Scientist: The target is UPF0102 protein HNQ80_003915 from Anaerosolibacter, and the design is a 69-residue minibinder.

Target sequence: MKGYNREIGIQGENAAIRYLVNQGYVVIERNYRSRYGEIDIIAKDNNMIVFVEVKTRSNLAYGRPAEAIDYRKTRHLRYTAQQYIQWKGLYDCGCRFDAIEVVIGSLNTRSKINHIRNIIE

Starting binder: MESEEERFERNLYRQYERYSKSDSEGREEFLKSLQLFIESFLSDDEYRDLAEELAGQFELFKEAFLKDQ

The predicted pose of the binder on its target:
Amino acid sequence: MKGYNREIGIQGENAAIRYLVNQGYVVIERNYRSRYGEIDIIAKDNNMIVFVEVKTRSNLAYGRPAEAIDYRKTRHLRYTAQQYIQWKGLYDCGCRFDAIEVVIGSLNTRSKINHIRNIIE
Amino acid sequence: MESEEERFERNLYRQYERYSKSDSEGREEFLKSLQLFIESFLSDDEYRDLAEELAGQFELFKEAFLKDQ
Repeated sequence: MKGYNREIGIQGENAAIRYLVNQGYVVIERNYRSRYGEIDIIAKDNNMIVFVEVKTRSNLAYGRPAEAIDYRKTRHLRYTAQQYIQWKGLYDCGCRFDAIEVVIGSLNTRSKINHIRNIIE
Repeated sequence: MESEEERFERNLYRQYERYSKSDSEGREEFLKSLQLFIESFLSDDEYRDLAEELAGQFELFKEAFLKDQ
């Protein structure tokens, strides 16, 4: 079961990358890791650095609400993002954290994208 | 409806115009973004032929793009 869930997660990340590039973002990293945690995608929107979490669901996951931010888990995102900014010298850039929800299509349907901006204030 | 190929080509031209005058770091970021975009198709059997064609076009584009320095 882990191999299947990892494969679905990879499909979701791939769909998110395609979405971001098609929206005009420059995708500069995927699966960035530090000792504080991971960030699924790092992209640029003009001069804004956008740290992206990807959440992948099958189209069978009925009834789930829009993403609620778990503040316990966002601390690792903030530390990991800060470390990336420090290592890349991106001090002149604004930054934000976004989520992209991907619902994987079935029976030849396209994956559906829900891009939620500014999930961490 | 716009196909994935048509969307990629439109986005490629838009991004090329945007980053053609960038410094070397910006050009490298643009190329990495295109590489990641193409790679997003490689793991999906439905898109594999498209991804291989786009990879070939990307190598020609990269060669031309870097020579414009």

Where do they meet?

Colleague: Mainly along a target helix bearing Asn14, Ile17, Arg18, Val21 and Asn22, and a strand spanning Val26 to Arg30. The complexes are modelled, so every structure and outcome here is computed rather than measured.

Scientist: What does Q15F/S40A do in the first round?

Colleague: Computed binding goes down. Binder Phe15 trades a hydrogen bond to target Gly24's backbone for packing against Val21. Binder Ala40 still touches the target helix but lacks serine's backbone hydrogen bond to Asn14.

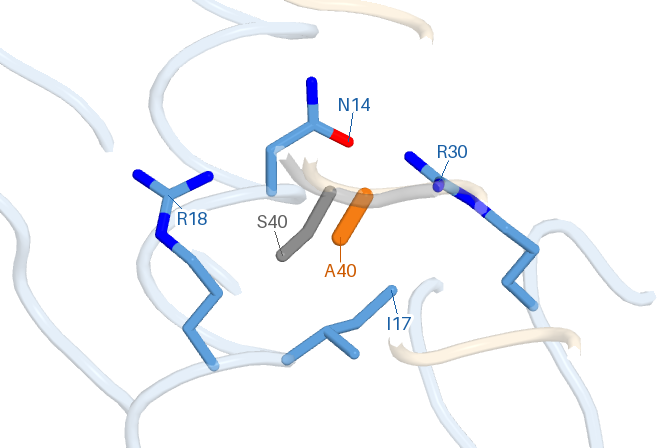
S40A near target Asn14, Ile17 and Arg18, with the old side chain gray, the new orange and the target blue. Only one of the repeated predictions is pictured each time, with dashes for its possible hydrogen bonds; a bond that most other predictions lack is treated as absent in the text.

Scientist: And N11I/S40A?

Colleague: It is predicted to weaken binding. Binder Ile11 keeps the contact with target Asn22 and adds Val21, while Ala40 behaves as before. Suspicion falls on the shared alanine, though it is not tested alone.

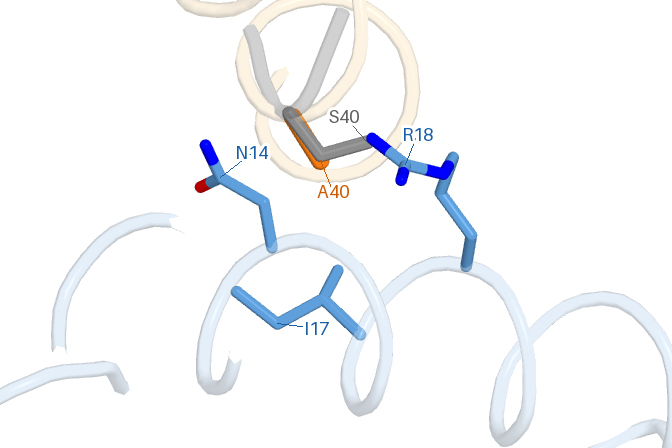
S40A beside target Asn14, Ile17 and Arg18.

Scientist: What about K32R/S33N?

Colleague: Computed binding drops sharply. Binder Lys32 and Ser33 originally hydrogen-bond to the target backbone at Ile28 and Val27, respectively. The variant cannot be placed reliably, so disruption there is only an inference.

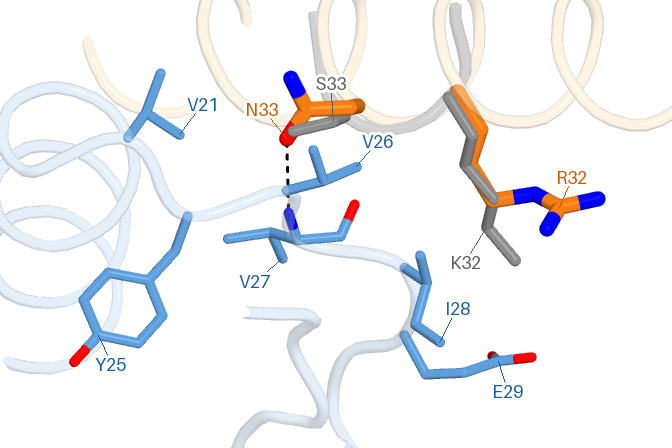
K32R/S33N along target Val26, Val27 and Ile28.

Scientist: How does S33F/S40Y fare?

Colleague: The calculation strongly disfavors it and finds no dependable arrangement. Both binder serines lie against the target, where aromatic rings may not fit.

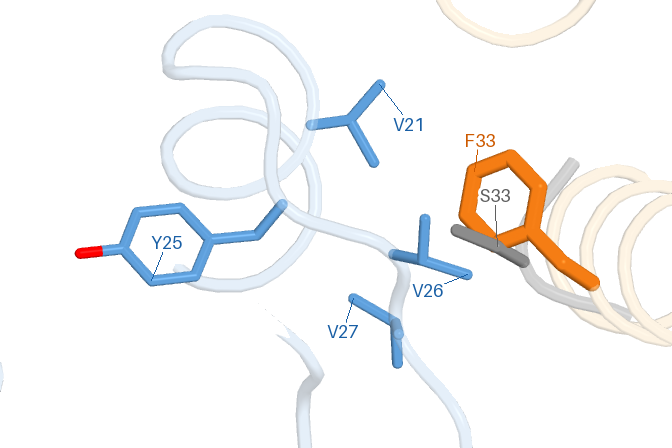
S33F near target Val21, Val26 and Val27.

Scientist: And Q15F/F37L/S40A?

Colleague: It is less likely to bind, by the model, so the start remains the best design so far. Binder Leu37 touches target Arg18 and Val21 as phenylalanine does. The other substitutions repeat their first-round contact changes, leaving leucine's role unclear.

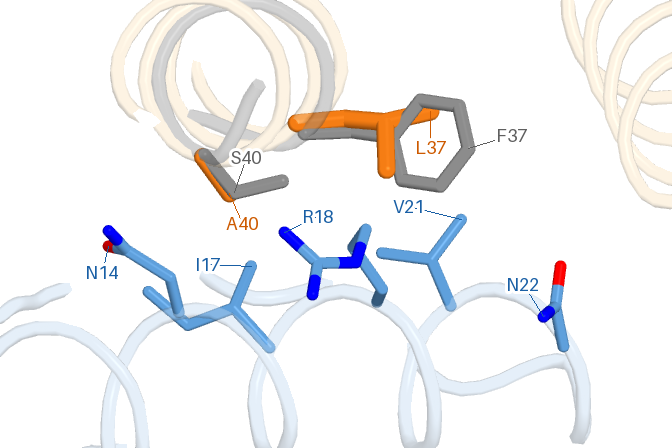
F37L/S40A facing target Asn14, Arg18 and Val21.

Scientist: What happens with E5F/Q15F/K32R?

Colleague: Computed binding goes up, and all three carry forward. Binder Phe15 again exchanges the bond to target Gly24 for nonpolar contact with Val21. Binder Arg32 rests on target Ile28 without lysine's hydrogen bond or its salt bridge to target Glu29. Binder position 5 makes no lasting contact either way, but neighboring Glu4 gains a salt bridge to target Arg18. No single substitution can take the credit, though Q15F and K32R are evidently tolerable with both serines intact.

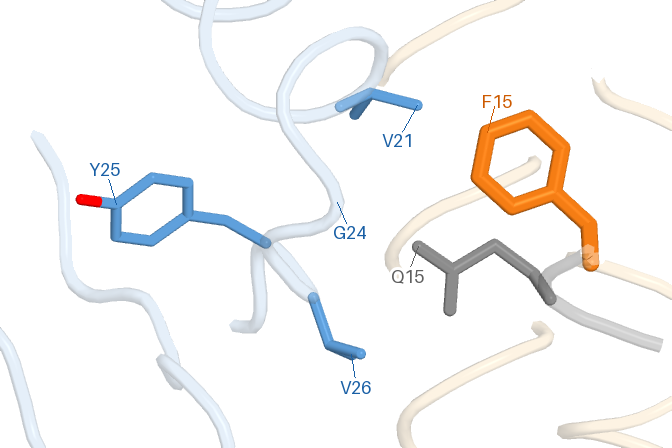
Q15F beside target Val21, Gly24 and Val26.

Scientist: From there, what about L36Y/S40A/F41M?

Colleague: The calculation disfavors it. Binder Tyr36 adds target Glu29 to leucine's contacts, binder Ala40 adds target Ile17, and binder Met41 replaces a ring against target Arg18. The extra contacts don't explain the decline.

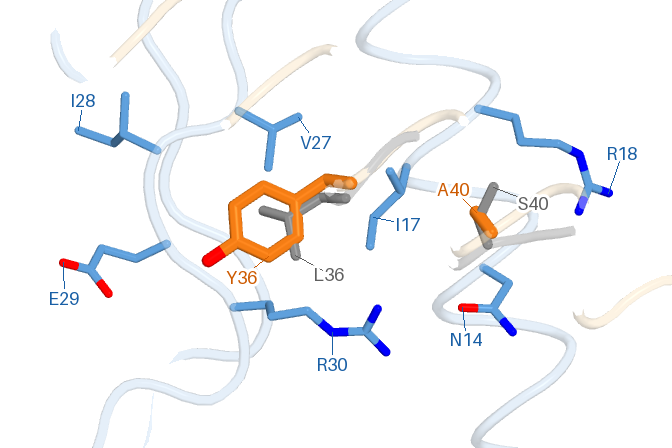
L36Y/S40A near target Ile17, Val27, Glu29 and Arg30.

Scientist: And just S40A/F41M?

Colleague: Computed binding falls here too, so a loss doesn't require Tyr36. Binder Ala40 again reaches target Ile17, while Met41 only grazes target Arg18. A flat ring may support that arginine better than a flexible chain.

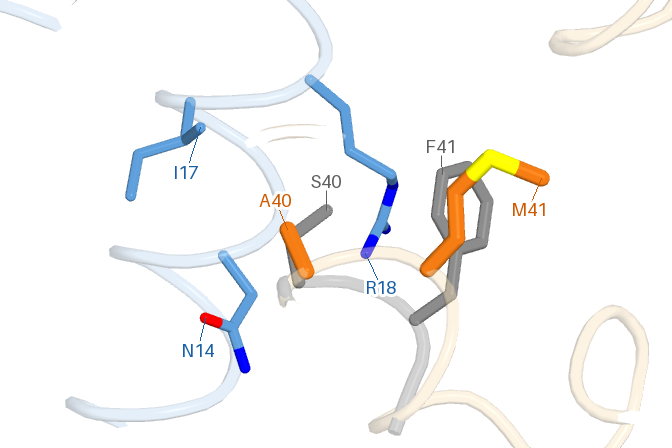
S40A/F41M beside target Asn14, Ile17 and Arg18.

Scientist: What does F37L/S40A/K67A give?

Colleague: A design much less likely to bind, by the model. Binder Leu37 and Ala40 stay against the target helix, position 67 has no stable contact before or after, and Ser33 stops packing against target Val27. These modest changes hardly explain so large a drop.

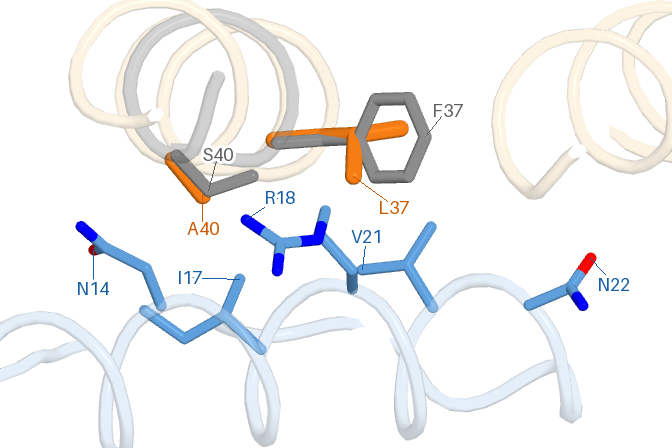
F37L/S40A near target Ile17, Arg18 and Val21.

Scientist: How about M1D/S40Y?

Colleague: It is predicted to weaken binding greatly, and the binder's placement becomes uncertain. Binder Met1 only brushes target Arg110, whereas Ser40 sits against target Asn14 and Arg18, making tyrosine's bulk the likelier cause.

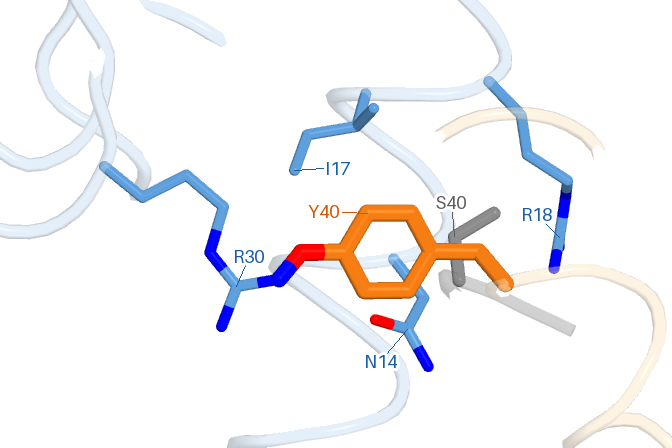
S40Y beside target Asn14, Ile17 and Arg18.

Scientist: And F8L/E29R?

Colleague: Computed binding declines. Binder Glu29 forms a salt bridge with target Lys44, and arginine instead brings two positive charges together, probably at a cost. Binder Leu8 keeps a backbone bond to target Asn22, but binder positions 8 and 15 both lose target Val21.

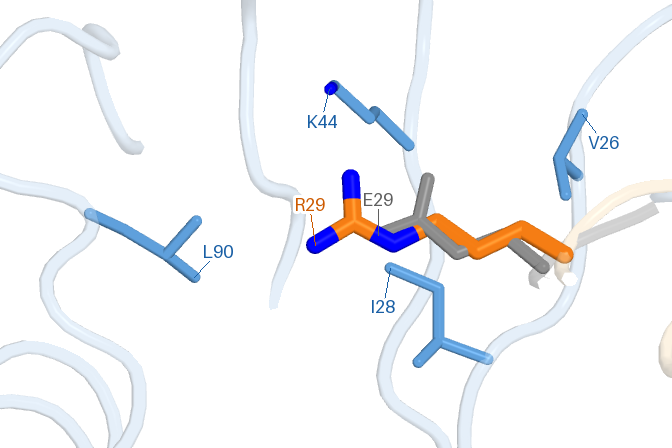
E29R near target Ile28 and Lys44.

Scientist: What comes of L36V/S40N?

Colleague: It is heavily disfavored by the calculation, with no trustworthy complex to inspect. Valine may fall short of target Val27 and Arg30, which binder Leu36 reaches, and asparagine may crowd the space around binder position 40.

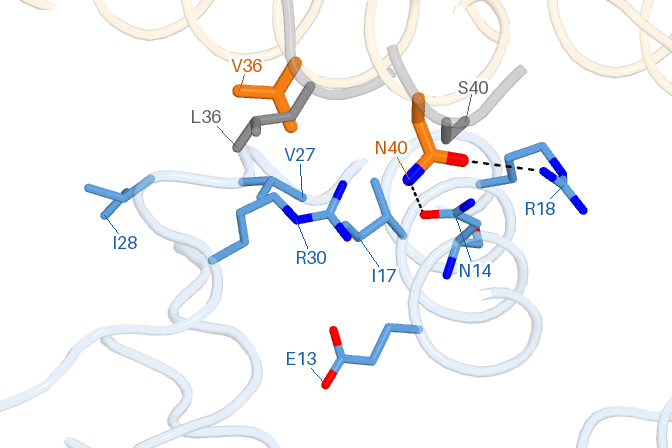
L36V/S40N facing target Asn14, Arg18, Val27 and Arg30.

Scientist: And N11P/R18K?

Colleague: The model makes binding less likely. Binder Lys18 preserves arginine's hydrogen bond to target Gly24's backbone, and binder position 11 remains a marginal contact. Proline may distort the binder's first helix, which would fit its Glu4 losing the salt bridge to target Arg18.

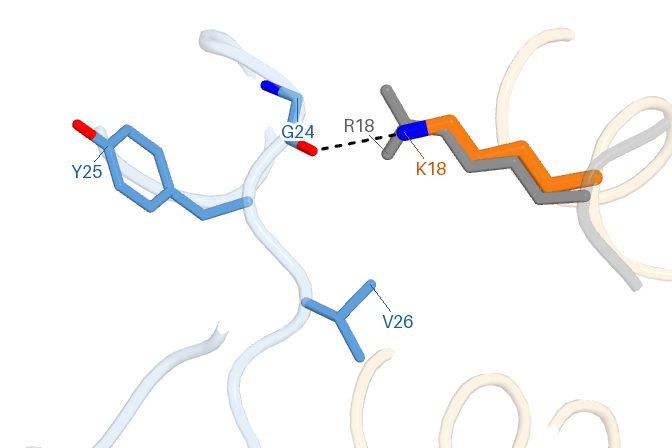
Binder R18K beside target Gly24, Tyr25 and Val26.

Scientist: What about E4M/F15L?

Colleague: That pair is predicted to weaken binding. Binder Met4 still touches target Arg18 but, being uncharged, cannot form the salt bridge, and the backbone bond to target Asn22 also goes. Binder Leu15 leaves target Val21 and only skims Gly24 and Val26. Either substitution could matter.

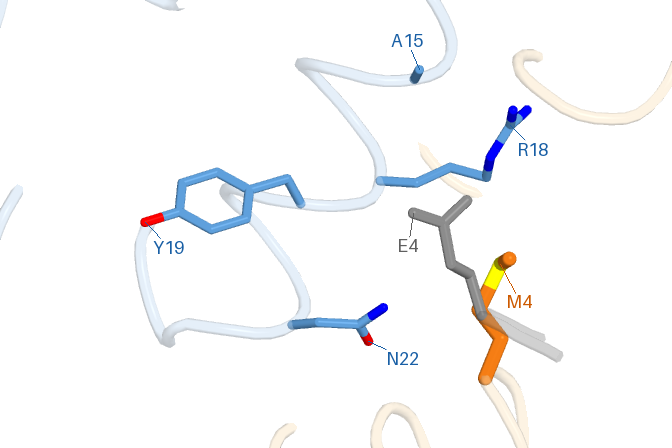
E4M near target Arg18 and Asn22.

Scientist: How does R32W/S33V/S40Y do?

Colleague: Computed binding goes down steeply, and the new contacts cannot be assigned with confidence. Tryptophan replaces the binder arginine lying on target Ile28, and both serines grow, again suggesting crowding.

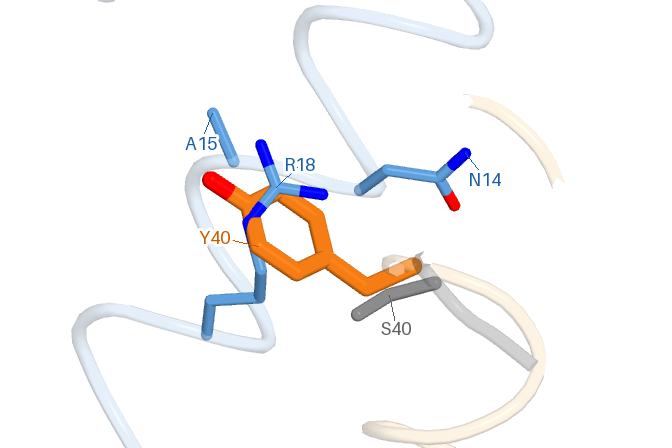
S40Y overlaid on the earlier design's pose, near target Asn14, Ala15 and Arg18.

Scientist: And L36F/F41Q?

Colleague: Binding becomes far less likely, by the model. Binder Phe36 adds target Ile28 and Glu29, and binder Gln41 still meets target Arg18. However, binder Glu4 loses its salt bridge and Ser40 its bond to target Asn14. Extra bulk at 36 or losing the ring at 41 may shift the fit.

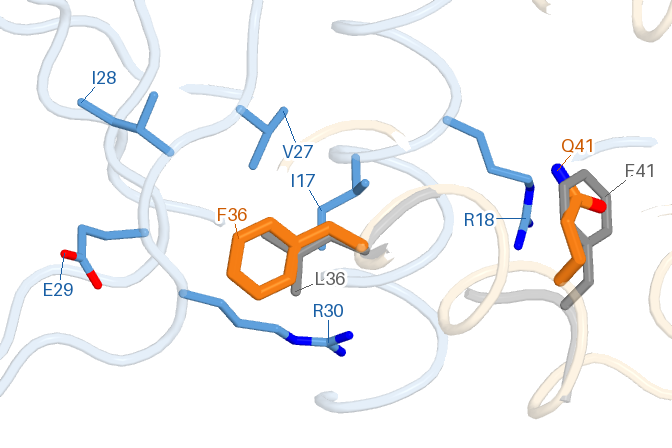
L36F/F41Q near target Arg18, Val27, Ile28 and Arg30.

Scientist: What happens with F8L/F41Y?

Colleague: It is predicted to strengthen binding and becomes the best design so far. Binder Tyr41 keeps a ring against target Arg18, while Leu8 gives up phenylalanine's contacts with target Val21 and Asn22. Binder Glu4 gains a salt bridge to target Arg110, and binder Arg10 hydrogen-bonds to target Asn22. These gains may outweigh the losses, which include binder Ser40's bond to target Asn14, but neither substitution is isolated.

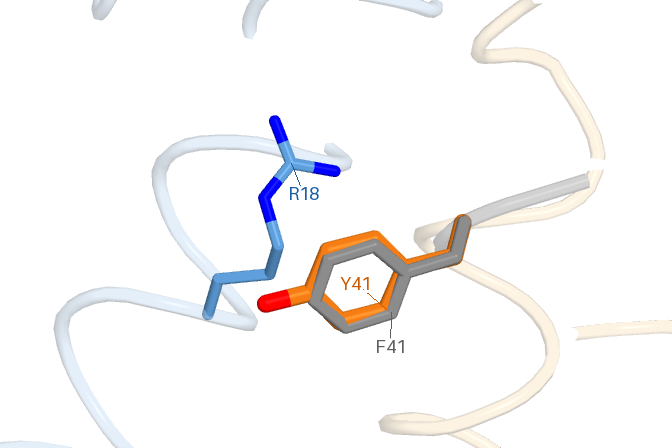
F41Y beside target Arg18.

Scientist: And L36Y/F37L?

Colleague: The calculation strongly disfavors it. Binder Tyr36 adds target Ile28, and binder Leu37 retains target Arg18 and Val21, while binder Glu2 and Arg7 lose touch with target Arg110. The local contacts don't account for such a fall.

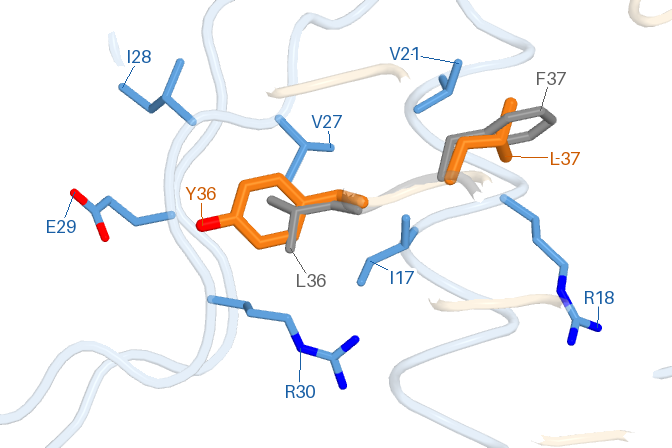
L36Y/F37L facing target Arg18, Val21, Val27 and Arg30.

Scientist: Which design comes out best overall?

Colleague: The one carrying E5F/F8L/Q15F/K32R/F41Y. Its computed binding is far above the start's, and its interface is confidently predicted.

Final binder: MESEFERLERNLYRFYERYSKSDSEGREEFLRSLQLFIESYLSDDEYRDLAEELAGQFELFKEAFLKDQ

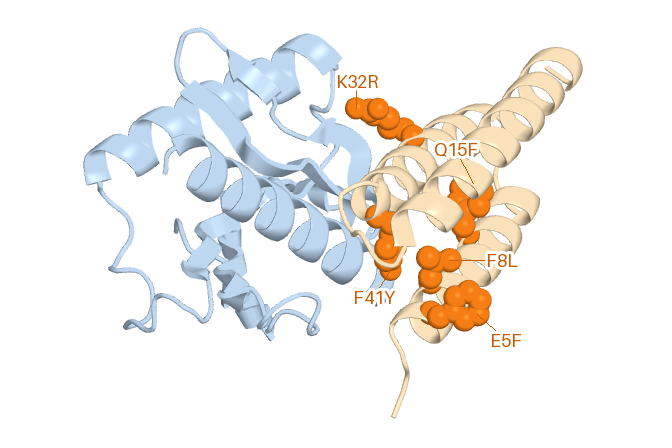
The final complex, target pale blue and binder pale orange, with side chains changed from the start as orange spheres.

Scientist: So what does this target want from a binder?

Colleague: The predictions favor a closely fitting second helix, with small serines at binder positions 33, bonded to target Val27's backbone, and 40, against the target helix. They favor binder Leu36 over the target strand, Phe37 against target Arg18 and Val21, and an aromatic ring at 41 on that same arginine. Around this core, binder Glu4 complements target Arg18 and Arg110, and binder Glu29 complements target Lys44.

They disfavor designs that replace either serine, especially with something larger, exchange Leu36 for valine or a ring, remove the rings at 37 or 41, put proline in the first helix, or give up those glutamates. Since substitutions always come in groups here, each preference remains an inference.